Editing a nanobody against an HPr family phosphocarrier protein

The surface this nanobody covered, on an HPr family phosphocarrier protein from Bacillaceae, comprised one face of a helix, the loop after it and the C-terminal tail. Nothing here was measured: the structures were modelled, and every outcome is a prediction.

Target: MILSQIIVNIPRGLQARNTCRLYVIASSFECNIHIIYKGITCEMDLMDIMNLNVLERDELTLVANGKDEKDAISTLKKFLSEGKFSFNNN

Starting nanobody: QVQLVESGGGLVQAGGSLRLSCAASGRTDDIGAVGWFRQAQGKEREFVATINLFSGKTYYTNSVKGRFTISRDDATNTVYLQMNSLKPEDTAIYYCAAQDDSSIRPLRSPSEAAYWGQGTQVTVSS

A model of the two together, with the target as the first chain:
């Protein structure tokens, strides 16, 4: 199990398209992933994440538990901090 | 937009090998998956292999498992399909396809692709 506190640095925070991207990225991993935001625990569900109304520069905690938890946290942290992906563009 | 260009097709004898390349250009930071599809003469385009660019997981249609390997080179934005132990039934036009990074359905059918290459012919003689 890995917990990571992350400052959201993507334009408009977790709005419609960014929530879809987060969901797609998280779903590509086998581990269990959830979000803690302002004391609320939120599973990886599109509507639940949108209802959190996470804004740009807000802090959240990612929790990953499973065999690919390290790769999941690394990838999701990069997305939430940079807002872009390409062919593993580190 | 994203452009995909396939190369590496050709004529090979049964039991031989080929490596296909799919070079991606343009807004490549918007793609979440890349895959290969093929179309034999008189048939519908069918799924061959896909790679998820987030997790690195790969998926193959059953008829190519153990013979084909999909891989990527992030430095050149290129995805490869290594085709070993080729059979005459592998003869087809091979298409590279890519999926948007916000598409919630996996890239395993032609309808899930947002971008297509022009295709490269693979012919396996007996």
């Amino acid at each position: 199990m890995i917990l990571s506190q992350i400052i959201v640095n993507i334009p408009r925070g977790l709005q419609a398209r960014n929530t879809c991207r987060l969901y797609v990225i998280a779903s590509s991993f086998e581990c269990n992933i959830h979000i803690i935001y302002k004391g609320i625990t939120c599973e990886m569900d599109l509507m639940d994440i949108m209802n959190l109304n996470v804004l740009e520069r807000d802090e959240l905690t990612l929790v990953a538990n499973g065999k690919d938890e390290k790769d999941a946290i690394s990838t999701l942290k990069k997305f939430l901090s940079e807002g872009k992906f390409s062919f593993n563009n580190n | 937009q994203v452009q995909l260009v396939e190369s590496g097709g050709g004529l090979v004898q049964a039991g031989g090998s080929l490596r296909l390349s799919c070079a991606a250009s343009g807004r490549t930071d918007d793609i979440g998956a890349v895959g290969w599809f093929r179309q034999a003469q008189g048939k519908e385009r069918e799924f061959v292999a896909t790679i998820n660019l987030f997790s690195g997981k790969t998926y193959y249609t059953n008829s190519v498992k153990g013979r084909f390997t999909i891989s990527r080179d992030d430095a050149t934005n290129t995805v490869y399909l290594q085709m070993n132990s080729l059979k005459p039934e592998d003869t087809a036009i091979y298409y590279c396809a890519a999926q948007d990074d916000s598409s919630i359905r996996p890239l395993r059918s032609p309808s899930e692709a947002a971008y297509w290459g022009q295709g490269t012919q693979v012919t396996v003689s007996s």

Numbering is sequential along each chain, with no antibody scheme. The target offered nonpolar side chains at Val24, Ile25, Phe85 and Phe87, flanked by charges at Arg21 and Glu30. Each mutant was made from the best design so far, the current lead, and compared with it.

1. The CDR3 edits Asp101→Met and Ile104→Thr were predicted to boost affinity. Asp101 had formed a salt bridge with the target's Arg21. Methionine gave that up but still lay against Arg21 and reached the target's Val24, Ile25 and Phe85, suggesting that nonpolar coverage outweighed the charge pair. Thr104 kept the contacts with the target's Tyr23 and Val24 and added Ser27. Neither edit could be credited alone, and both were carried forward.

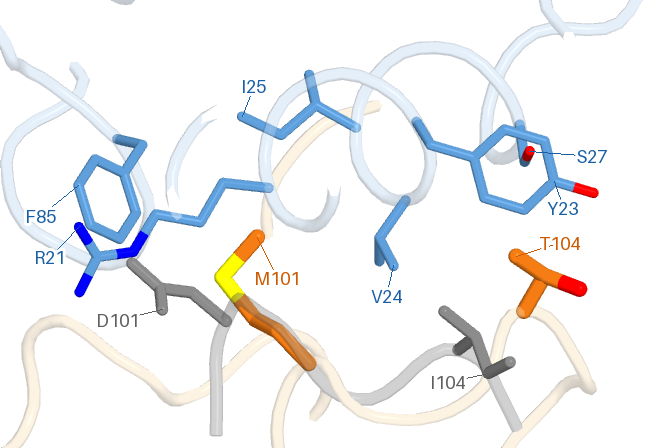
Asp101→Met and Ile104→Thr near the target's Arg21, Tyr23, Val24, Ile25, Ser27 and Phe85, with old side chains gray, new ones orange and target residues blue. These views use one predicted model apiece and draw its polar contacts as dashes; the text follows the consensus of the predictions, so the two can differ.

2. For Leu53→Phe in CDR2 with Ser103→Asp in CDR3, the computed result was far weaker binding. Leu53 had rested on the target's Phe87, while Ser103 only grazed its Val24. The mutant could not be placed reliably on the target, so added bulk and added charge both remained suspects.

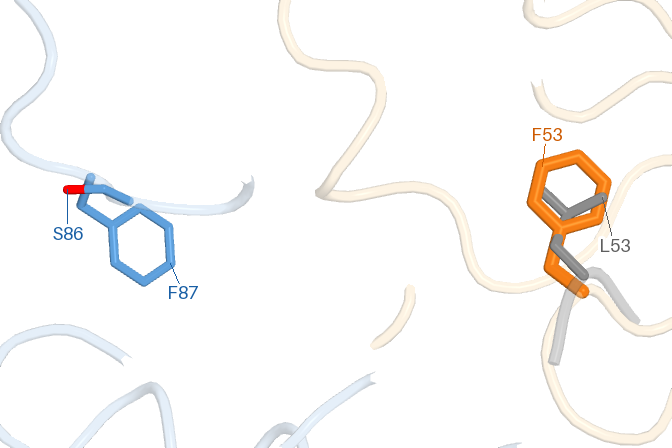
Leu53→Phe beside the target's Ser86 and Phe87.

3. With Phe54→Thr in CDR2 and Met101→Phe, one would expect the nanobody to bind much more weakly than the current lead. Phe54 had bridged the target's helix and tail, touching Ile25, Ser28, Phe85 and Ser86. No dependable complex emerged. Threonine was probably too small to span that gap, though the simultaneous replacement of Met101 may have contributed.

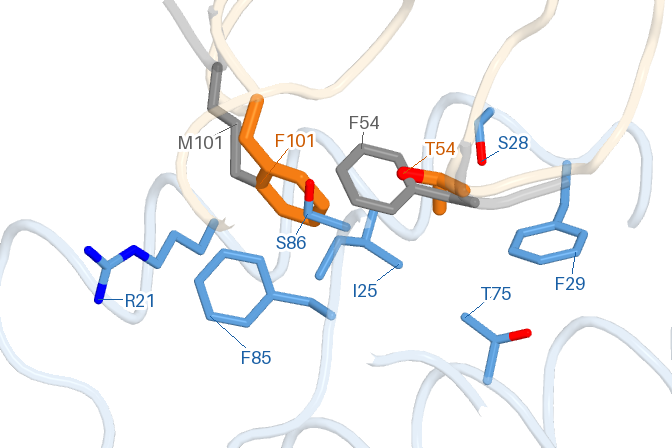
Phe54→Thr and Met101→Phe laid onto the lead's pose, near the target's Arg21, Ile25, Ser28, Phe85 and Ser86.

4. With Phe54→Leu alone, predicted affinity fell sharply. Leucine kept the position hydrophobic, yet the model no longer settled on a binding mode. The site between the target's Ile25 and Phe85 seemed to need the reach and flat face of the phenyl ring.

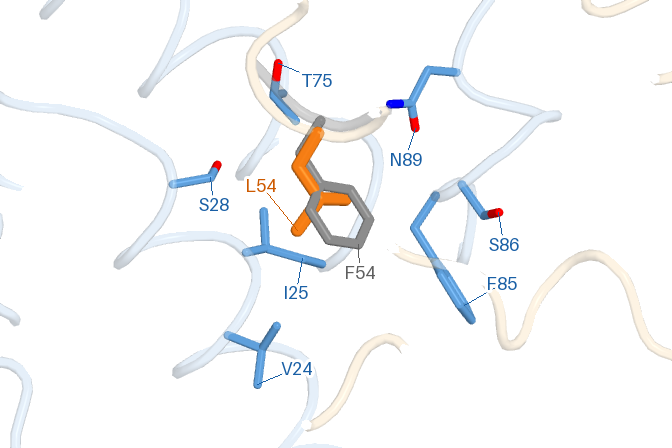
Phe54→Leu laid onto the lead's pose, among the target's Val24, Ile25, Ser28, Phe85 and Ser86.

5. Asp29→His in CDR1 likely made the nanobody a looser binder. Asp29, paired with the target's Lys84 at the start, by now only brushed its Phe85 and Ser86. Histidine settled against Phe85, so the contacts did not explain the decline, and the edit was dropped.

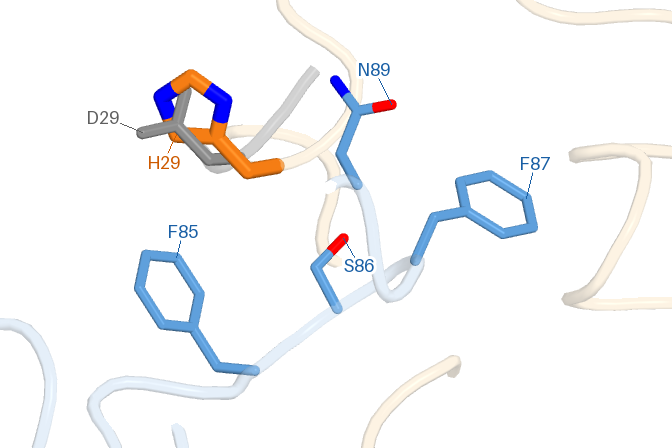
Asp29→His near the target's Phe85, Ser86, Phe87 and Asn89.

6. Lys57→Arg in CDR2 and Arg108→Lys in CDR3 together raised predicted affinity. Lys57 had formed salt bridges with the target's Glu30 and Asp68 and a hydrogen bond to its Ser28 backbone. Arginine kept only the packing and salt bridge with Glu30, and position 108 had no lasting contact before or after. A guanidinium group pairs well with a carboxylate, but the contacts gave no clear reason for the gain. Both edits entered the current lead.

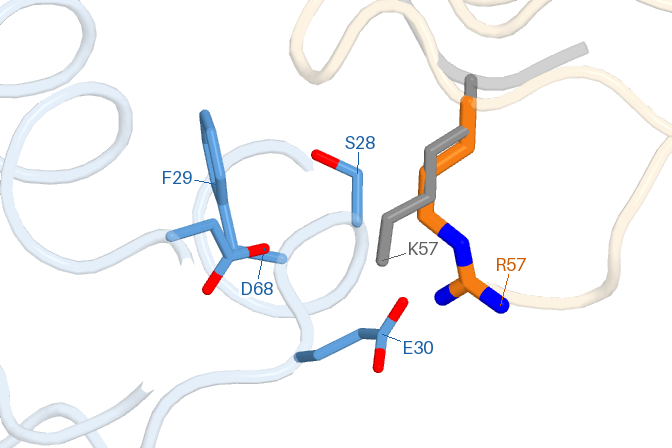
Lys57→Arg near the target's Ser28, Phe29, Glu30 and Asp68.

7. Combining Phe54→Leu with Arg57→Ala gave far weaker computed binding. Alanine removed the charge facing the target's Glu30, and no credible pose was found. Since leucine at 54 had already done as much alone, this said little about Arg57.

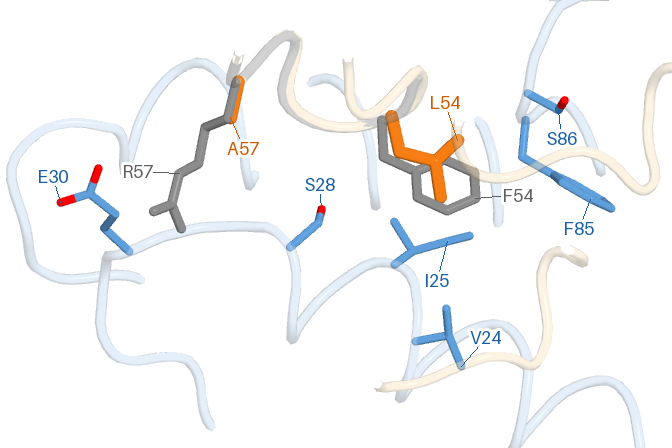
Phe54→Leu and Arg57→Ala laid onto the lead's pose, near the target's Ile25, Ser28, Glu30 and Phe85.

8. The Met101→Phe mutant would be expected to bind more weakly than the current lead. The ring retained the target's Arg21, Val24 and Phe85 but missed Ile25. Elsewhere, the binder's Val34 left the target's Phe87, while the binder's Asp29 picked up Phe85. Flexible methionine probably followed the helix surface better than a rigid ring could.

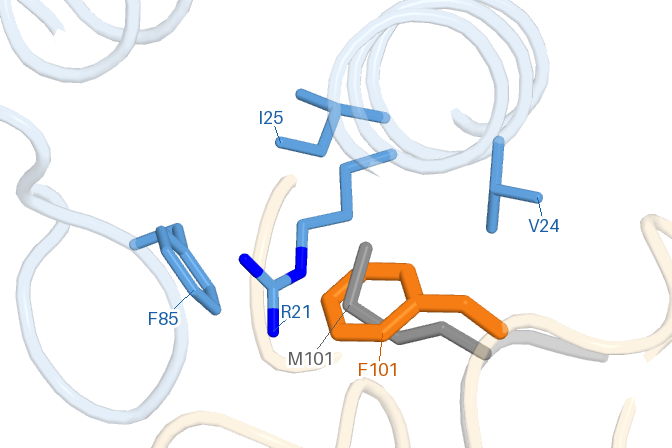
Met101→Phe against the target's Arg21, Val24, Ile25 and Phe85.

9. With Met101→Glu, affinity was predicted to drop steeply. Although the target's Arg21 offered a possible charge partner, the mutant had no reliable pose. The shorter aspartate had been accommodated here at the start, so glutamate may have carried its charge too far toward the target's nonpolar Val24 and Ile25.

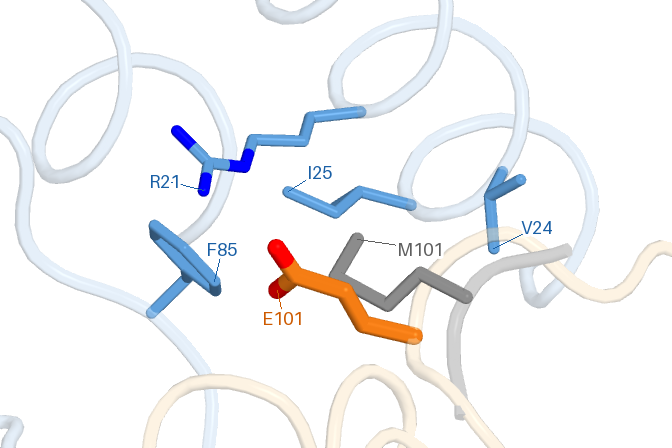
Met101→Glu laid onto the lead's pose, beside the target's Arg21, Val24, Ile25 and Phe85.

10. Phe54→Tyr with Arg57→Leu likely made a much looser binder, and the model could not dock it convincingly. Tyrosine added a hydroxyl to the ring lying against the target's Ile25 and Phe85, while leucine could not form a salt bridge with its Glu30. Either change might have been responsible.

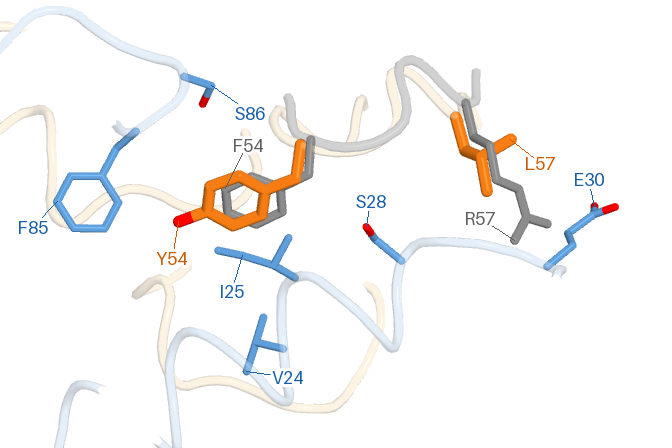
Phe54→Tyr and Arg57→Leu near the target's Ile25, Ser28, Glu30 and Phe85.

11. The Ile31→Tyr edit in CDR1 compromised predicted affinity. Ile31 had leaned on the target's Phe87 and hydrogen-bonded through its backbone to the target's Ser86, whereas tyrosine held no stable contact. The binder's Thr28 and Phe54 also lost Ser86, and its Val34 lost Phe87. A poorly fitting side chain seemed to have unsettled the fit around the tail.

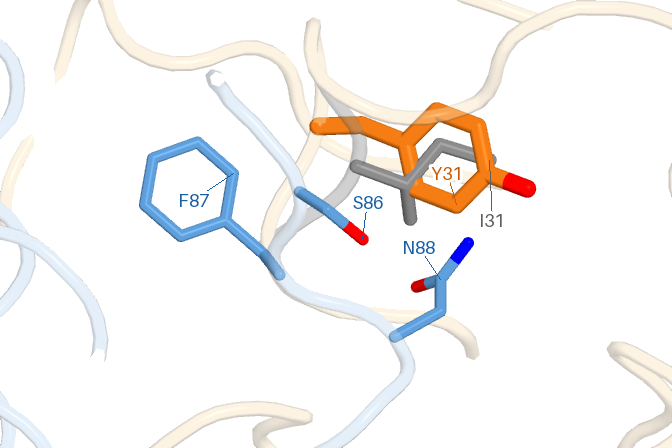
Ile31→Tyr near the target's Ser86, Phe87 and Asn88.

12. For Thr28→Lys in CDR1 with Phe54→Ile, computed binding was far weaker, with no trustworthy pose. Thr28 had bonded to the target's Ser86 through its backbone, which lysine could in principle also do. Losing the ring at 54 was the likelier cause, given the leucine result, but the edits were not separated.

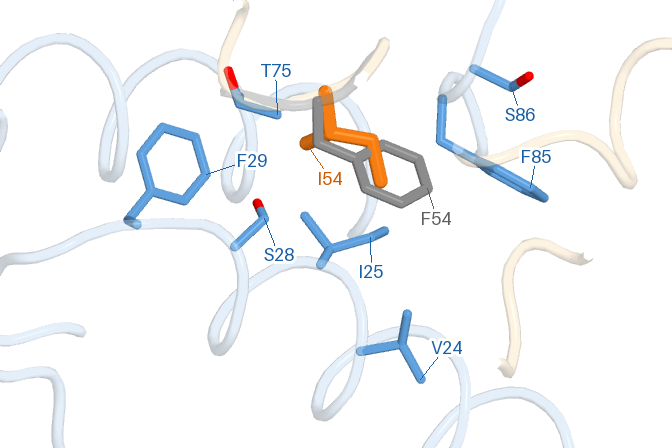
Phe54→Ile laid onto the lead's pose, among the target's Ile25, Ser28, Thr75, Phe85 and Ser86.

13. One would expect the CDR1 mutant Gly32→Asn to bind more tightly than the current lead. Glycine had made no persistent contact, while asparagine reached the target's Val24. The binder's Thr28 and Asp29 gained the target's Phe87 and Phe85, respectively, and its Phe54 exchanged the target's Ser28 for Thr75. Meanwhile the binder's Val79 lost Phe87 and its Met101 lost Phe85. The new side chain may have filled a gap and steadied the loop. This became the current lead.

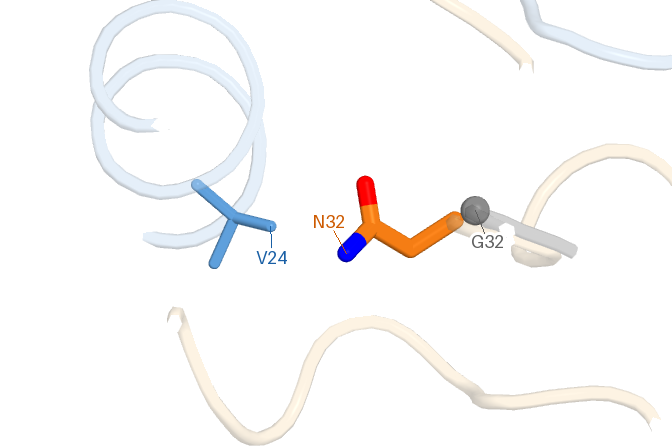
Gly32→Asn beside the target's Val24.

14. With Leu53→Phe, this time alone, predicted affinity decreased. Leucine had sat against the target's Ser86 and Phe87, but the larger ring only skimmed these and Phe85. The binder's Ala24 and Thr28 lost Phe87, and its Ile31 lost the backbone hydrogen bond to Ser86. The extra bulk probably nudged the tail out of place.

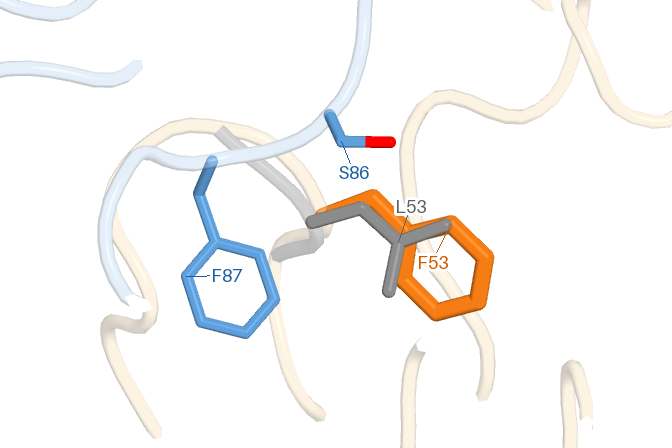
Leu53→Phe against the target's Ser86 and Phe87.

15. The CDR2 pair Ser55→Arg and Arg57→Tyr likely made a far looser binder, for which no convincing complex was found. Ser55 had tucked against the target's Ser28 and Phe29, hydrogen-bonding to the Ser28 backbone. Arginine may have been too large there, and tyrosine gave up the charge pairing with the target's Glu30. Their shares of the loss were unknown.

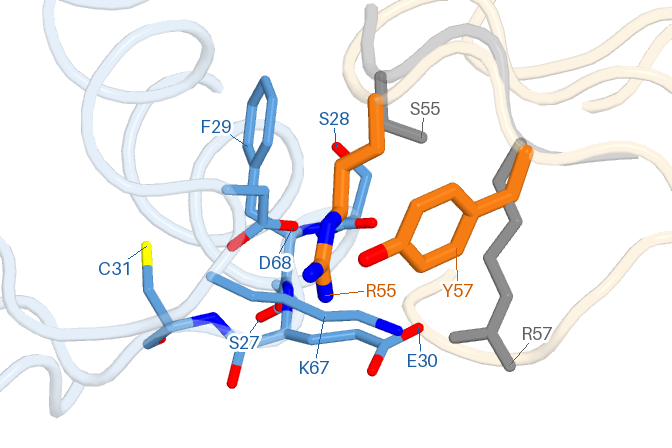
Ser55→Arg and Arg57→Tyr laid onto the lead's pose, near the target's Ser28, Phe29, Glu30 and Asp68.

16. Asp30→Val in CDR1 with Met101→Glu severely reduced predicted affinity. Valine removed the salt bridge from Asp30 to the target's Arg21, and even with a new acid at 101 the pose was left unresolved. Glutamate had been equally disruptive alone, so the value of Asp30 stayed uncertain.

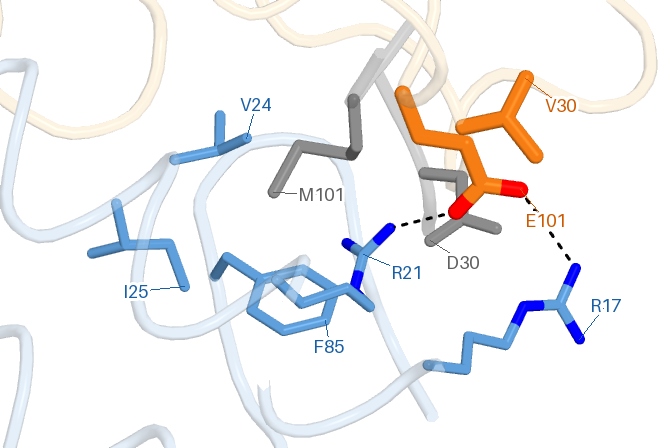
Asp30→Val and Met101→Glu near the target's Arg17, Arg21, Val24, Ile25 and Phe85.

17. For Ile31→Thr, the computed result was weaker binding. Threonine kept the β-branch but lost the backbone hydrogen bond to the target's Ser86. The binder's Asp29, Leu53 and Phe54 lost the target's Phe85, Ser86 and Thr75, respectively, although its Val79 regained Phe87. With both a larger and a smaller replacement losing that bond, isoleucine's shape and hydrophobicity appeared to help position the loop.

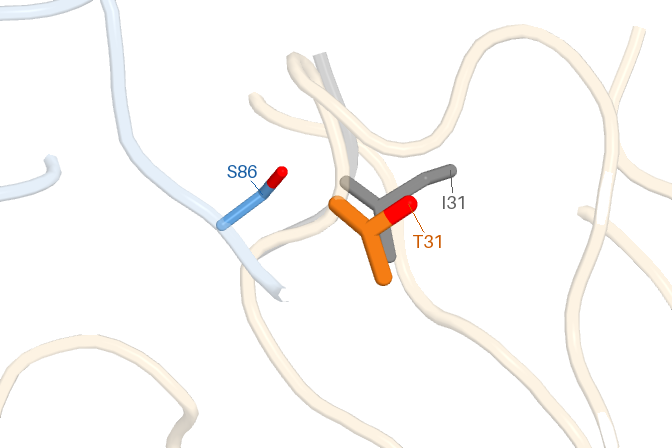
Ile31→Thr near the target's Ser86.

18. With Arg57→Lys and Thr104→Tyr, one would expect much weaker binding than with the current lead. Lysine preserved the salt bridge to the target's Glu30. Tyrosine still met the target's Tyr23 and Val24 but not Ser27, and the binder's framework Arg72 lost a hydrogen bond to the target's Ser86 backbone. Lysine had served in earlier leads, making the bulky tyrosine the stronger suspect, though these modest changes did not fully explain so large a fall.

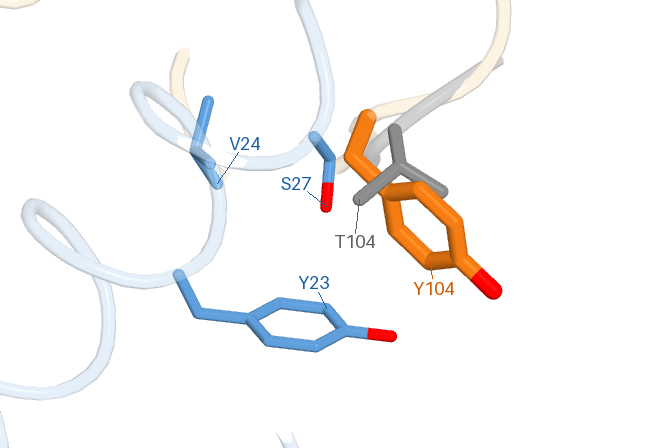
Thr104→Tyr beside the target's Tyr23, Val24 and Ser27.

19. With Ser55→Gly, predicted affinity fell sharply, and the complex could no longer be modelled with confidence. Glycine removed the small side chain that had nestled against the target's Ser28 and Phe29. The likely costs were that packing, the hydrogen bond to the Ser28 backbone and a floppier CDR2.

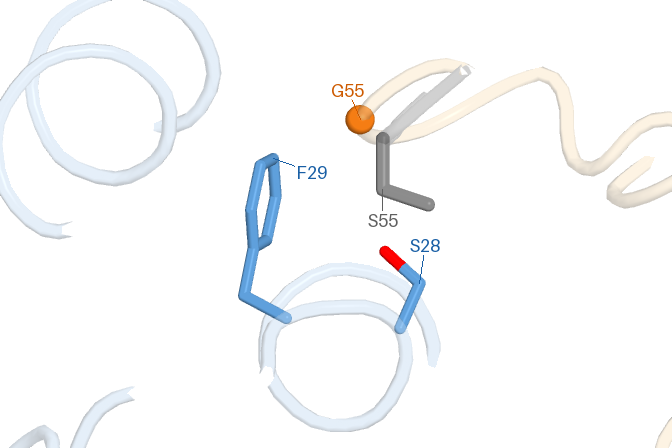
Ser55→Gly laid onto the lead's pose, beside the target's Ser28 and Phe29.

The best design overall was mutant 13, carrying Gly32→Asn, Lys57→Arg, Asp101→Met, Ile104→Thr and Arg108→Lys. Its interface was confidently modelled, and it was predicted to bind far better than the starting nanobody.

Final nanobody: QVQLVESGGGLVQAGGSLRLSCAASGRTDDINAVGWFRQAQGKEREFVATINLFSGRTYYTNSVKGRFTISRDDATNTVYLQMNSLKPEDTAIYYCAAQDMSSTRPLKSPSEAAYWGQGTQVTVSS

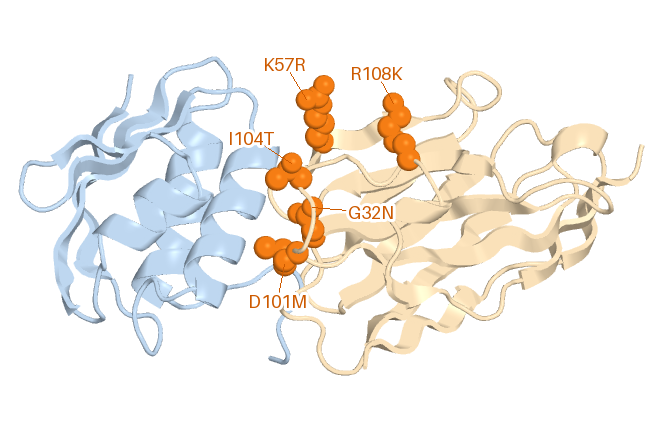
The final complex, with the target pale blue, the binder pale orange and side chains that differ from the start as orange spheres.

Against this target, the predictions favored a closely fitted, largely nonpolar centre. They called for phenylalanine at binder position 54, between the target's Ile25 and Phe85, and flexible methionine at 101, across the target's Arg21, Val24 and Ile25. Asparagine at 32 improved on glycine beside the target's Val24. Threonine at 104 sat well on the same helix, although it was never tested alone.

Along the target's tail, the predictions favored the binder's medium-sized aliphatic Ile31 and Leu53. With these in place, the target's Ser86 was hydrogen-bonded by the binder's Thr28, Ile31 and Arg72, and its Phe87 rested among CDR and framework residues. At the polar rim, they favored serine at 55 against the target's Ser28 backbone. Every lead also kept a positive residue at 57 for the target's Glu30 and aspartate at 30 for its Arg21, though neither charge was removed in isolation.

The edits to avoid, on these predictions, were leucine at 54, glycine at 55, glutamate or phenylalanine at 101, phenylalanine at 53, tyrosine or threonine at 31 and histidine at 29. No mutant that introduced an aromatic side chain improved on the lead.